The site on this phosphoribulokinase/uridine kinase domain-containing protein posed a mixed chemical problem. A binder had to cover nonpolar patches on the target's helices, accommodate the acidic and basic side chains among them, and satisfy the exposed backbone of an adjacent loop.

Target sequence: MLLTLTGGAGAGKTTLATALAADAPRTPVKVLHGDDYYFRTPERGVWTPDEAGVPRLDAGDPRSLDTDRLTQDTDAALEAAEFVIVDGMFAHHIAPRAPHLRFDVFVDLPADLRLARKIRRKCLSENFPLEVLLRNYVEHRREAHYRHVEPARHSCDLVVDGMLAPHILARQVWEAVTNQGLAKPSWSQLE

Starting minibinder, 65 residues: MEEELSREESIEILEELLEELEEMIEEQEERERAGGDAEDEVFTAEELEELKEEILEVVDRLKSR

Here is the predicted structure of the unmutated complex.
């Protein structure tokens, strides 16, 4: 079975993926993190220079994600695991060919909280220039999120409130999956 | 080629963010008074206050330049 976790950067997708794997009704469980699948060289992906002229990958553009490699690794994982969890802003876009049942989750967090968390992490902890972060947000990331990420809310099977703790969200997801008959324990099928 | 936001534009964006955080804090305080379980939430009123205070410090630094 494939679970996808989609939502904006900073919405809590990876933390939820970890909690889901810990609470899975069967094993083995495989987790794939979409953040590991962005292109690393300027020949591929969308790159823009920063103010110092250094090329920076635009992670808000789906063309910057190596979707083919993520899909291929997801196909392989589906053959080896009871549950495969894929997190990422564009996780719901993958279309693995291996036979599977699928459940798509959108992790919702207000844009203002996502921005505040990013300022804390990038500017206060990592000393990234605040005015650059805010320009990029206003001119690029806000629109990119609305255009490429937010529409998944309407096509996902479940929208969860990213304000809630990961263990609560994991319980909600597994209950929804079980209530749809997607994750029945193997012993229940022998009865 | 997009330039940096001005100091004034940056302050305006952050002040709007602070207004939104204050609304979220008020809503969260009401839920907690009504018996909400803080262990069930990542963003308690206290955690939202801490975040708001961090953004306020950023604004204060910008205004003092």
């Amino acid at each position: 079975m494939l679970l996808t976790l989609t939502g904006g950067a900073g919405a809590g997708k990876t933390t939820l993926a970890t909690a889901l794997a810990a609470d899975a009704p069967r094993t083995p469980v495989k987790v794939l993190h979409g953040d590991d699948y962005y292109f690393r060289t300027p020949e591929r992906g969308v790159w823009t220079p920063d103010e110092a002229g250094v090329p920076r990958l635009d992670a808000g553009d789906p063309r910057s994600l190596d979707t083919d490699r993520l899909t291929q690794d997801t196909d392989a994982a589906l053959e080896a695991a009871e549950f495969v969890i894929v997190d990422g802003m564009f996780a719901h876009h993958i279309a693995p060919r291996a036979p599977h049942l699928r459940f798509d989750v959108f992790v919702d967090l207000p844009a203002d909280l996502r921005l505040a968390r990013k300022i804390r992490r990038k500017c206060l902890s990592e000393n990234f220039p605040l005015e650059v972060l805010l320009r990029n947000y206003v001119e690029h990331r806000r629109e990119a999120h609305y255009r490429h990420v937010e529409p998944a809310r309407h096509s996902c099977d479940l929208v969860v409130d990213g304000m809630l703790a990961p263990h609560i969200l994991a319980r909600q997801v597994w209950e929804a999956v079980t209530n749809q008959g997607l994750a029945k324990p193997s012993w229940s099928q022998l009865e | 080629m997009e330039e940096e936001l001005s100091r004034e534009e940056s302050i305006e964006i952050l002040e709007e963010l602070l207004e939104e955080l204050e609304e979220m804090i008020e809503e969260q305080e009401e839920r907690e008074r009504a018996g909400g379980d803080a262990e069930d939430e990542v963003f308690t009123a206290e955690e939202l206050e801490e975040l708001k205070e961090e953004i306020l410090e950023v604004v204060d630094r910008l205004k003092s330049r």

All structures and binding changes came from computational modelling of the interface, and none was measured. The binder met the target with two helices, the loop between them and both chain ends. Each mutant was built on and compared with the best design so far, termed the reference.

## Mutant 1: I13→G + V42→Y + E54→K

In the starting binder, I13 of helix 1 lay against target V138, and loop residue V42 made a backbone hydrogen bond to target M163 while touching L164 and A165. E54 of helix 2 formed a salt bridge with target R120 and contacted L124. Binding dropped, according to the model, and the mutant was set aside. No reliable pose emerged. Lost nonpolar contact, a bulky ring in the loop or lysine facing arginine could each have contributed.

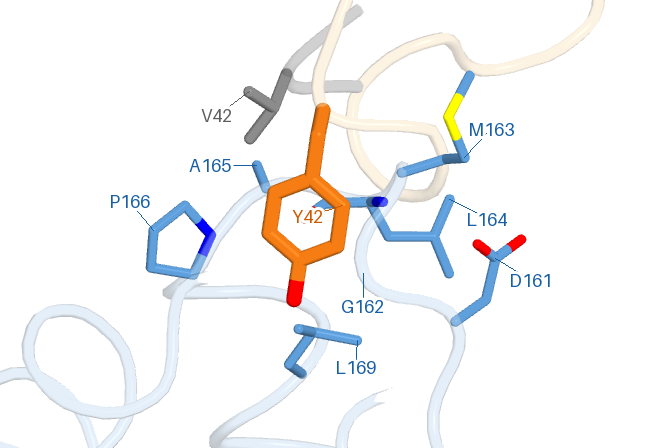
V42→Y overlaid on the reference pose near target M163, L164 and A165, with the old side chain gray, the new one orange and target residues blue. Here and below, any dashes link polar atoms that lie close in one sampled model; the text follows the consensus of the predictions, so the two can differ.

## Mutant 2: E3→Y

E3, in the binder's N-terminal loop, made a backbone hydrogen bond to target R135. Carrying E3→Y, the binder was predicted to bind better and became the reference. The tyrosine rested against target E51, so the gain may have reflected added contact and less negative charge near that acid.

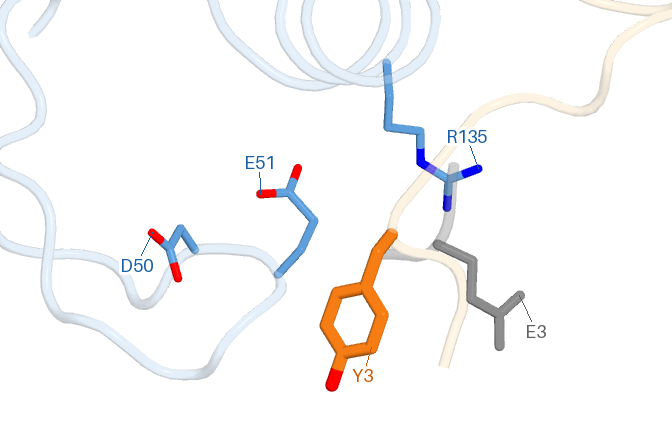
E3→Y beside target D50, E51 and R135.

## Mutant 3: V42→I

Binder V42 paired its backbone with that of target M163 and contacted M163 and L164. Predicted affinity for the V42→I variant fell sharply, and the reference stood. The complex could not be modelled with confidence, leaving no contacts to explain the cost of one added methylene group in this background.

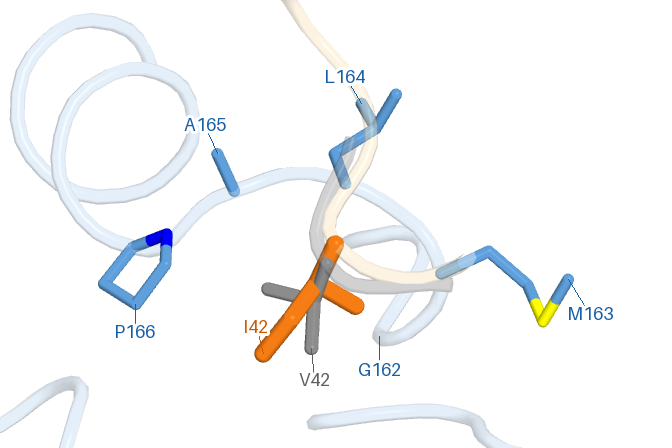
V42→I beside target residues G162 to P166.

## Mutant 4: M1→S

The binder's first residue, M1, had no persistent contact with the target. M1→S greatly worsened computed binding and was not kept. The mutant had no dependable pose, and the contacts did not account for the loss.

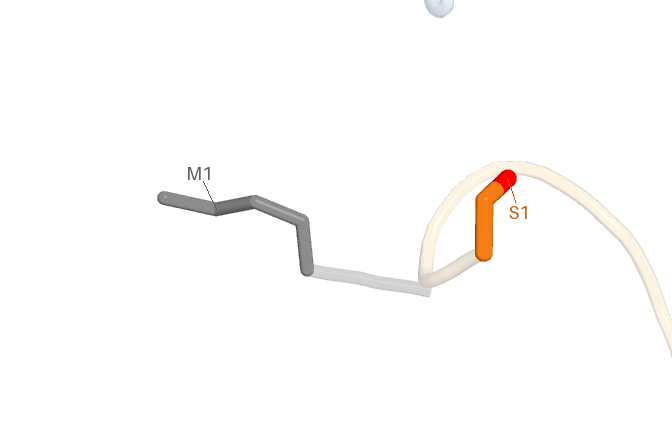
M1→S overlaid on the reference pose, with no target residue near enough to draw.

## Mutant 5: L5→F + E50→W + L51→F

Binder loop residue L5 lay against target L134 and R135. In helix 2, E50 grazed target R120, and L51 contacted A116 and R120. With these substitutions, the modelled binder appeared to bind far less tightly and was discarded. Its placement was uncertain. Aromatic rings may have been too bulky for the leucine sites, although no substitution was tested alone.

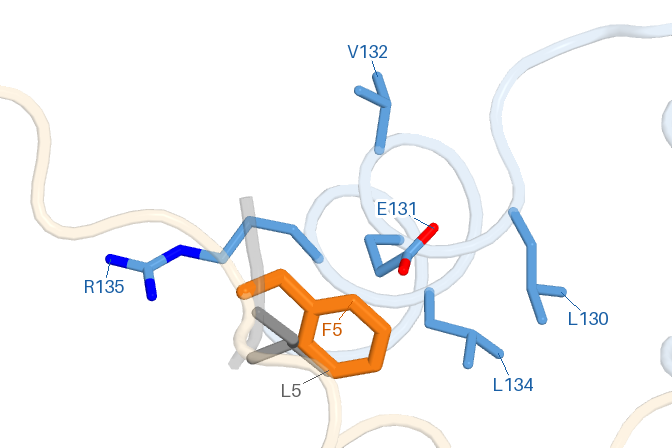
L5→F overlaid on the reference pose near target E131, L134 and R135.

## Mutant 6: Y3→F + L5→A + Q28→L

Binder Y3 touched target E51, L5 covered target L134 and R135, and Q28 of helix 1 had no lasting partner on the target. The prediction classed this mutant as strongly affinity-reducing, and the reference was retained. No trustworthy pose resulted. Shortening L5 plausibly removed useful nonpolar contact, but that effect could not be separated from the lost tyrosine hydroxyl or the new leucine.

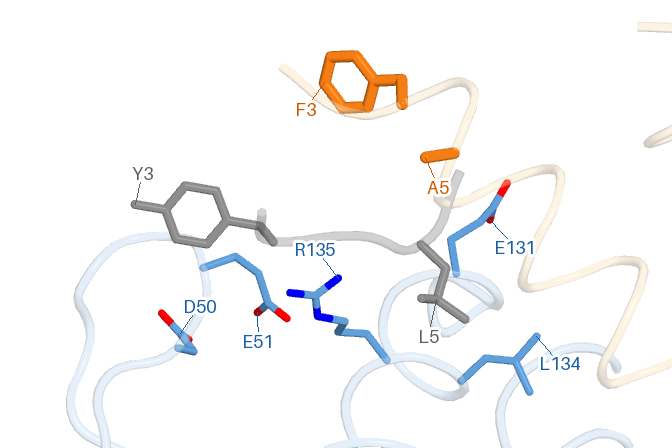
Y3→F + L5→A overlaid on the reference pose near target E51, L134 and R135.

## Mutant 7: E4→G + E41→Y + V58→Q

Binder loop residues E4 and E41 only brushed the target, E4 at E131, V132 and R135, and E41 at M163, L164 and A165. V58 of helix 2 contacted target L124 and L130. Binding rose substantially in the model, and all three substitutions entered the reference.

Y41 now lay against target L164, while G4 and Q58 kept their predecessors' partners and binder F43 lost contact with target L109 and M163. Covering a leucine with an aromatic ring may have helped, as may removing an acid near target E131, but neither effect was isolated.

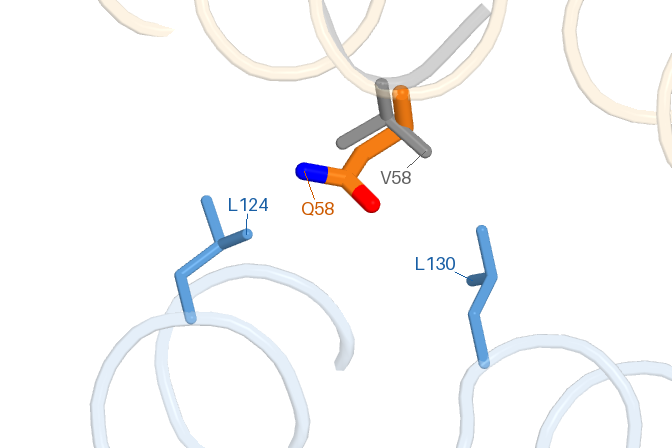
V58→Q beside target L124 and L130.

## Mutant 8: L17→M + D40→A + E50→Q

L17 of binder helix 1 contacted target D112, L115 and A116. Loop residue D40 paired its backbone with target A165 and touched I168, while E50 skimmed target R120. Carrying these substitutions, the binder was expected to bind much like the reference, which stayed in place.

M17 exchanged target D112 for I119, and binder L21 lost target A116. A40 kept the hydrogen bond but not the I168 contact, and Q50 remained marginal. A backbone bond needs no particular side chain, which may explain the tolerance of alanine.

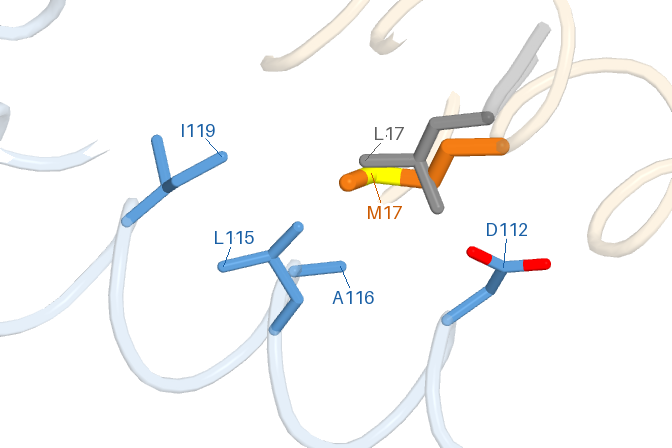
L17→M beside target D112, L115, A116 and I119.

## Mutant 9: E20→L

E20 of binder helix 1 sat against target D112, bringing like charges together. Predicted affinity for the E20→L variant went down steeply, and it was not retained. L20 still touched D112 and binder Y41 gained target M163, but binder L17 lost target L115 and L21 lost A116. The branched leucine may have disturbed the seating of helix 1, outweighing any relief of repulsion.

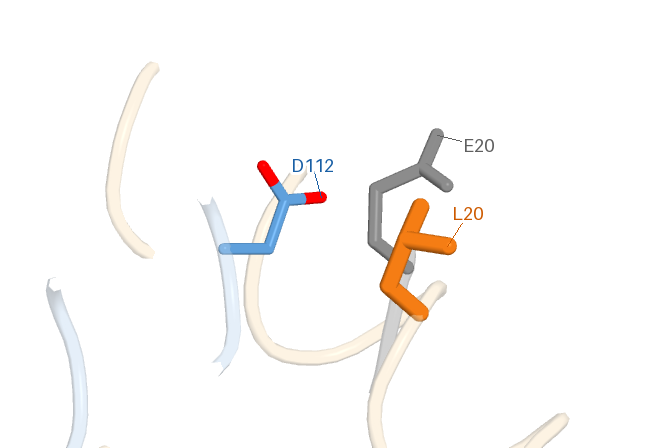
E20→L beside target D112.

## Mutant 10: V42→I

In the current reference, binder V42 contacted target M163 and shared a backbone hydrogen bond with it. Here V42→I improved computed binding and was carried forward. I42 kept both interactions, so the contacts did not explain the gain. The same substitution had been strongly unfavorable before E4→G + E41→Y + V58→Q, and the neighboring Y41 may have changed how the loop accommodated it.

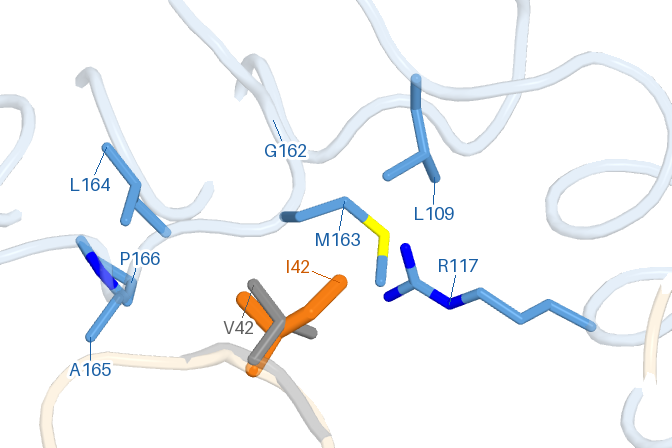
V42→I near target L109, R117, M163 and L164.

## Mutant 11: I13→W

Binder I13 rested on target V138. With I13→W, the modelled binder appeared to bind about as tightly, and isoleucine was retained. Tryptophan kept V138 and also reached target R142, suggesting room for a large ring but little benefit from the extra contact.

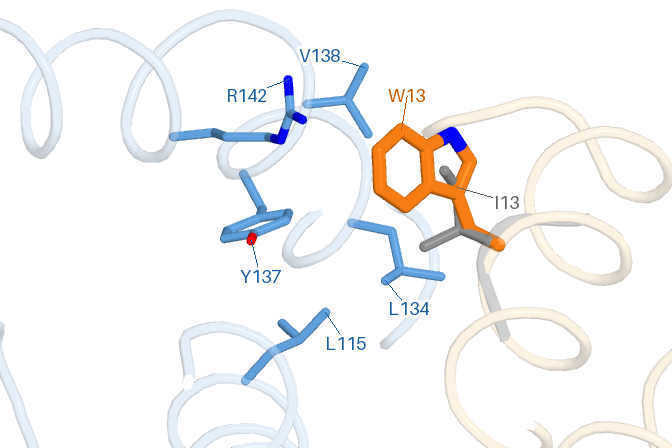
I13→W near target L134, Y137, V138 and R142.

## Mutant 12: E16→H

E16 of binder helix 1 made no sustained target contact. E16→H was classed as affinity-neutral in the prediction and was not adopted at this step. Histidine only grazed target D112, probably too lightly to matter.

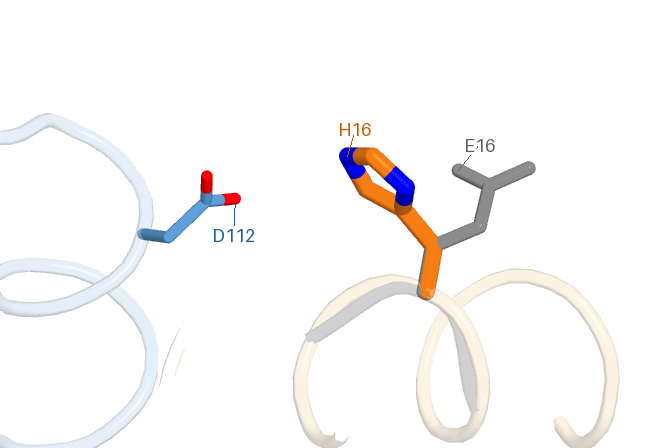
E16→H near target D112.

## Mutant 13: M1→S + E16→H + E20→A + T44→S

Of these binder residues, only E20 consistently touched the target, at the like-charged D112; M1, E16 and loop residue T44 did not. Binding rose, according to the model, and the mutant became the reference.

A20 still contacted D112, while the other three had no steady partners. Alanine may have relieved repulsion without the bulk of leucine, although it was never tested alone. Singly, in earlier backgrounds, E16→H had been neutral and M1→S strongly unfavorable.

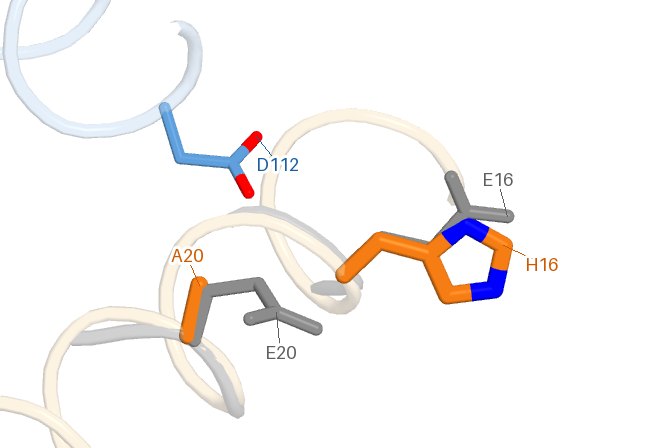
E20→A + E16→H near target D112.

## Mutant 14: F43→M

Binder loop residue F43 lay against target L113 and R117. Carrying F43→M, the binder was predicted to bind like the reference, so phenylalanine stayed. Methionine kept only the R117 contact, suggesting that a flexible nonpolar chain could stand in for the ring.

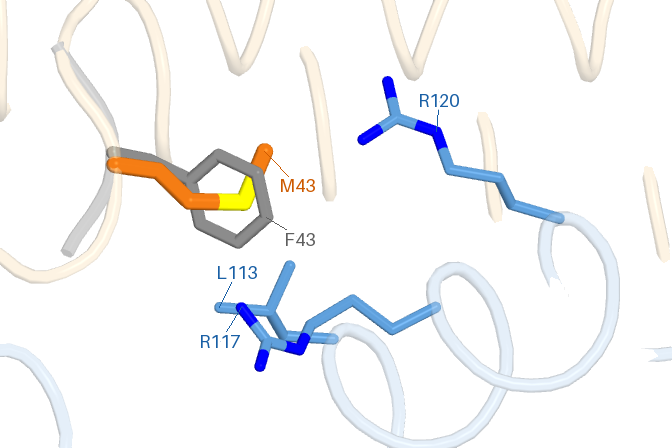
F43→M beside target L113, R117 and R120.

## Mutant 15: S64→A

S64, at the end of binder helix 2, had no stable target contact. Predicted affinity for the S64→A variant stayed about the same, and serine was kept. Alanine also lacked a partner, consistent with a position outside the interface.

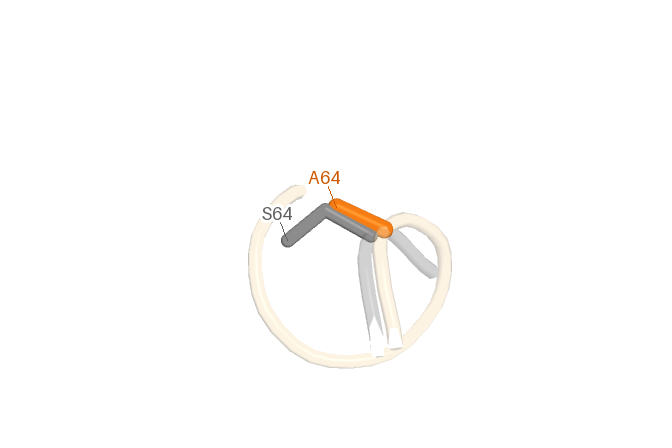
S64→A, with no target residue near enough to draw.

## Mutant 16: L17→A + D40→N + Y41→N + Q58→L

Binder L17 contacted target D112, L115 and A116, and D40 bonded to the backbone of target A165 and touched I168. Y41 covered target L164, and Q58 met L124 and L130. Together the substitutions greatly worsened computed binding and were discarded. The binder could not be placed reliably. Losing nonpolar surface at positions 17 and 41 was a plausible cause, but individual contributions remained unresolved.

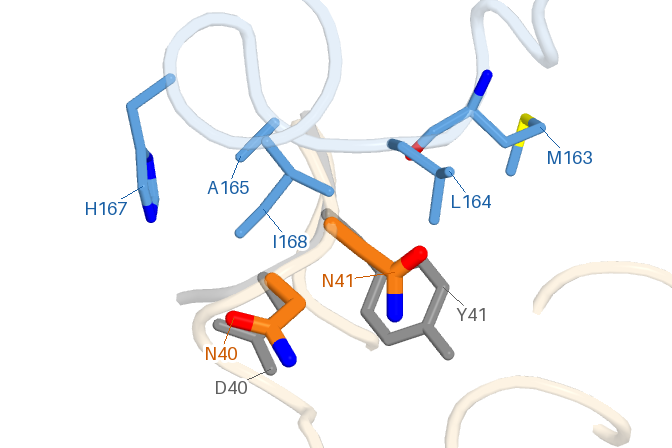
D40→N + Y41→N near target M163, L164, A165 and I168.

## Design and site preferences

Mutant 13 was the best design overall, with far stronger predicted binding than the start and a confidently modelled interface. It carried M1→S + E3→Y + E4→G + E16→H + E20→A + E41→Y + V42→I + T44→S + V58→Q.

Final sequence: SEYGLSREESIEILEHLLEALEEMIEEQEERERAGGDAEDYIFSAEELEELKEEILEQVDRLKSR

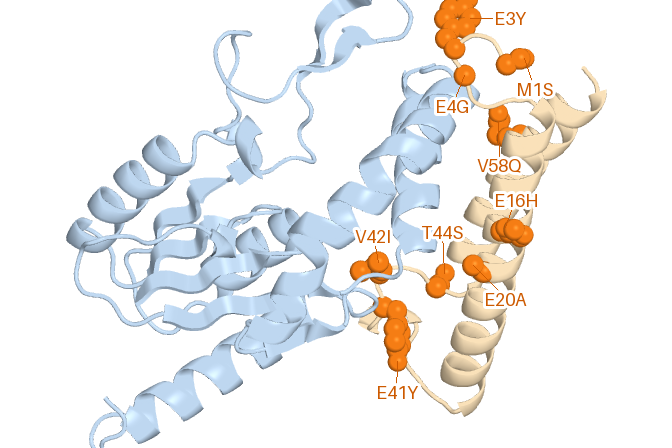
The final complex, with the target pale blue, the binder pale orange and side chains that differ from the start as orange spheres.

The predictions favored a binder that covered the target's helices with nonpolar side chains at L5, I13, L14, L17, L21, M24, L51 and I55, although several of these were never varied. Its central loop paired with the backbone of target A165 and M163 through positions 40 and 42, placed tyrosine on target L164, and accepted phenylalanine or methionine at position 43. Tyrosine was preferred to glutamate at position 3, beside target E51, and a small neutral residue appeared to suit position 20, beside target D112. Binder Q58 lay across target L124 and L130, while E54 and R65 formed salt bridges with target R120 and E131, respectively.

The predictions disfavored leucine at position 20, as well as combinations that truncated L5, I13 or L17, put rings at positions 5 and 51, or reversed the charge at 54. Isoleucine at 42 and serine at 1 were each costly in an earlier background yet present in the best design, so neither could be judged apart from the surrounding sequence.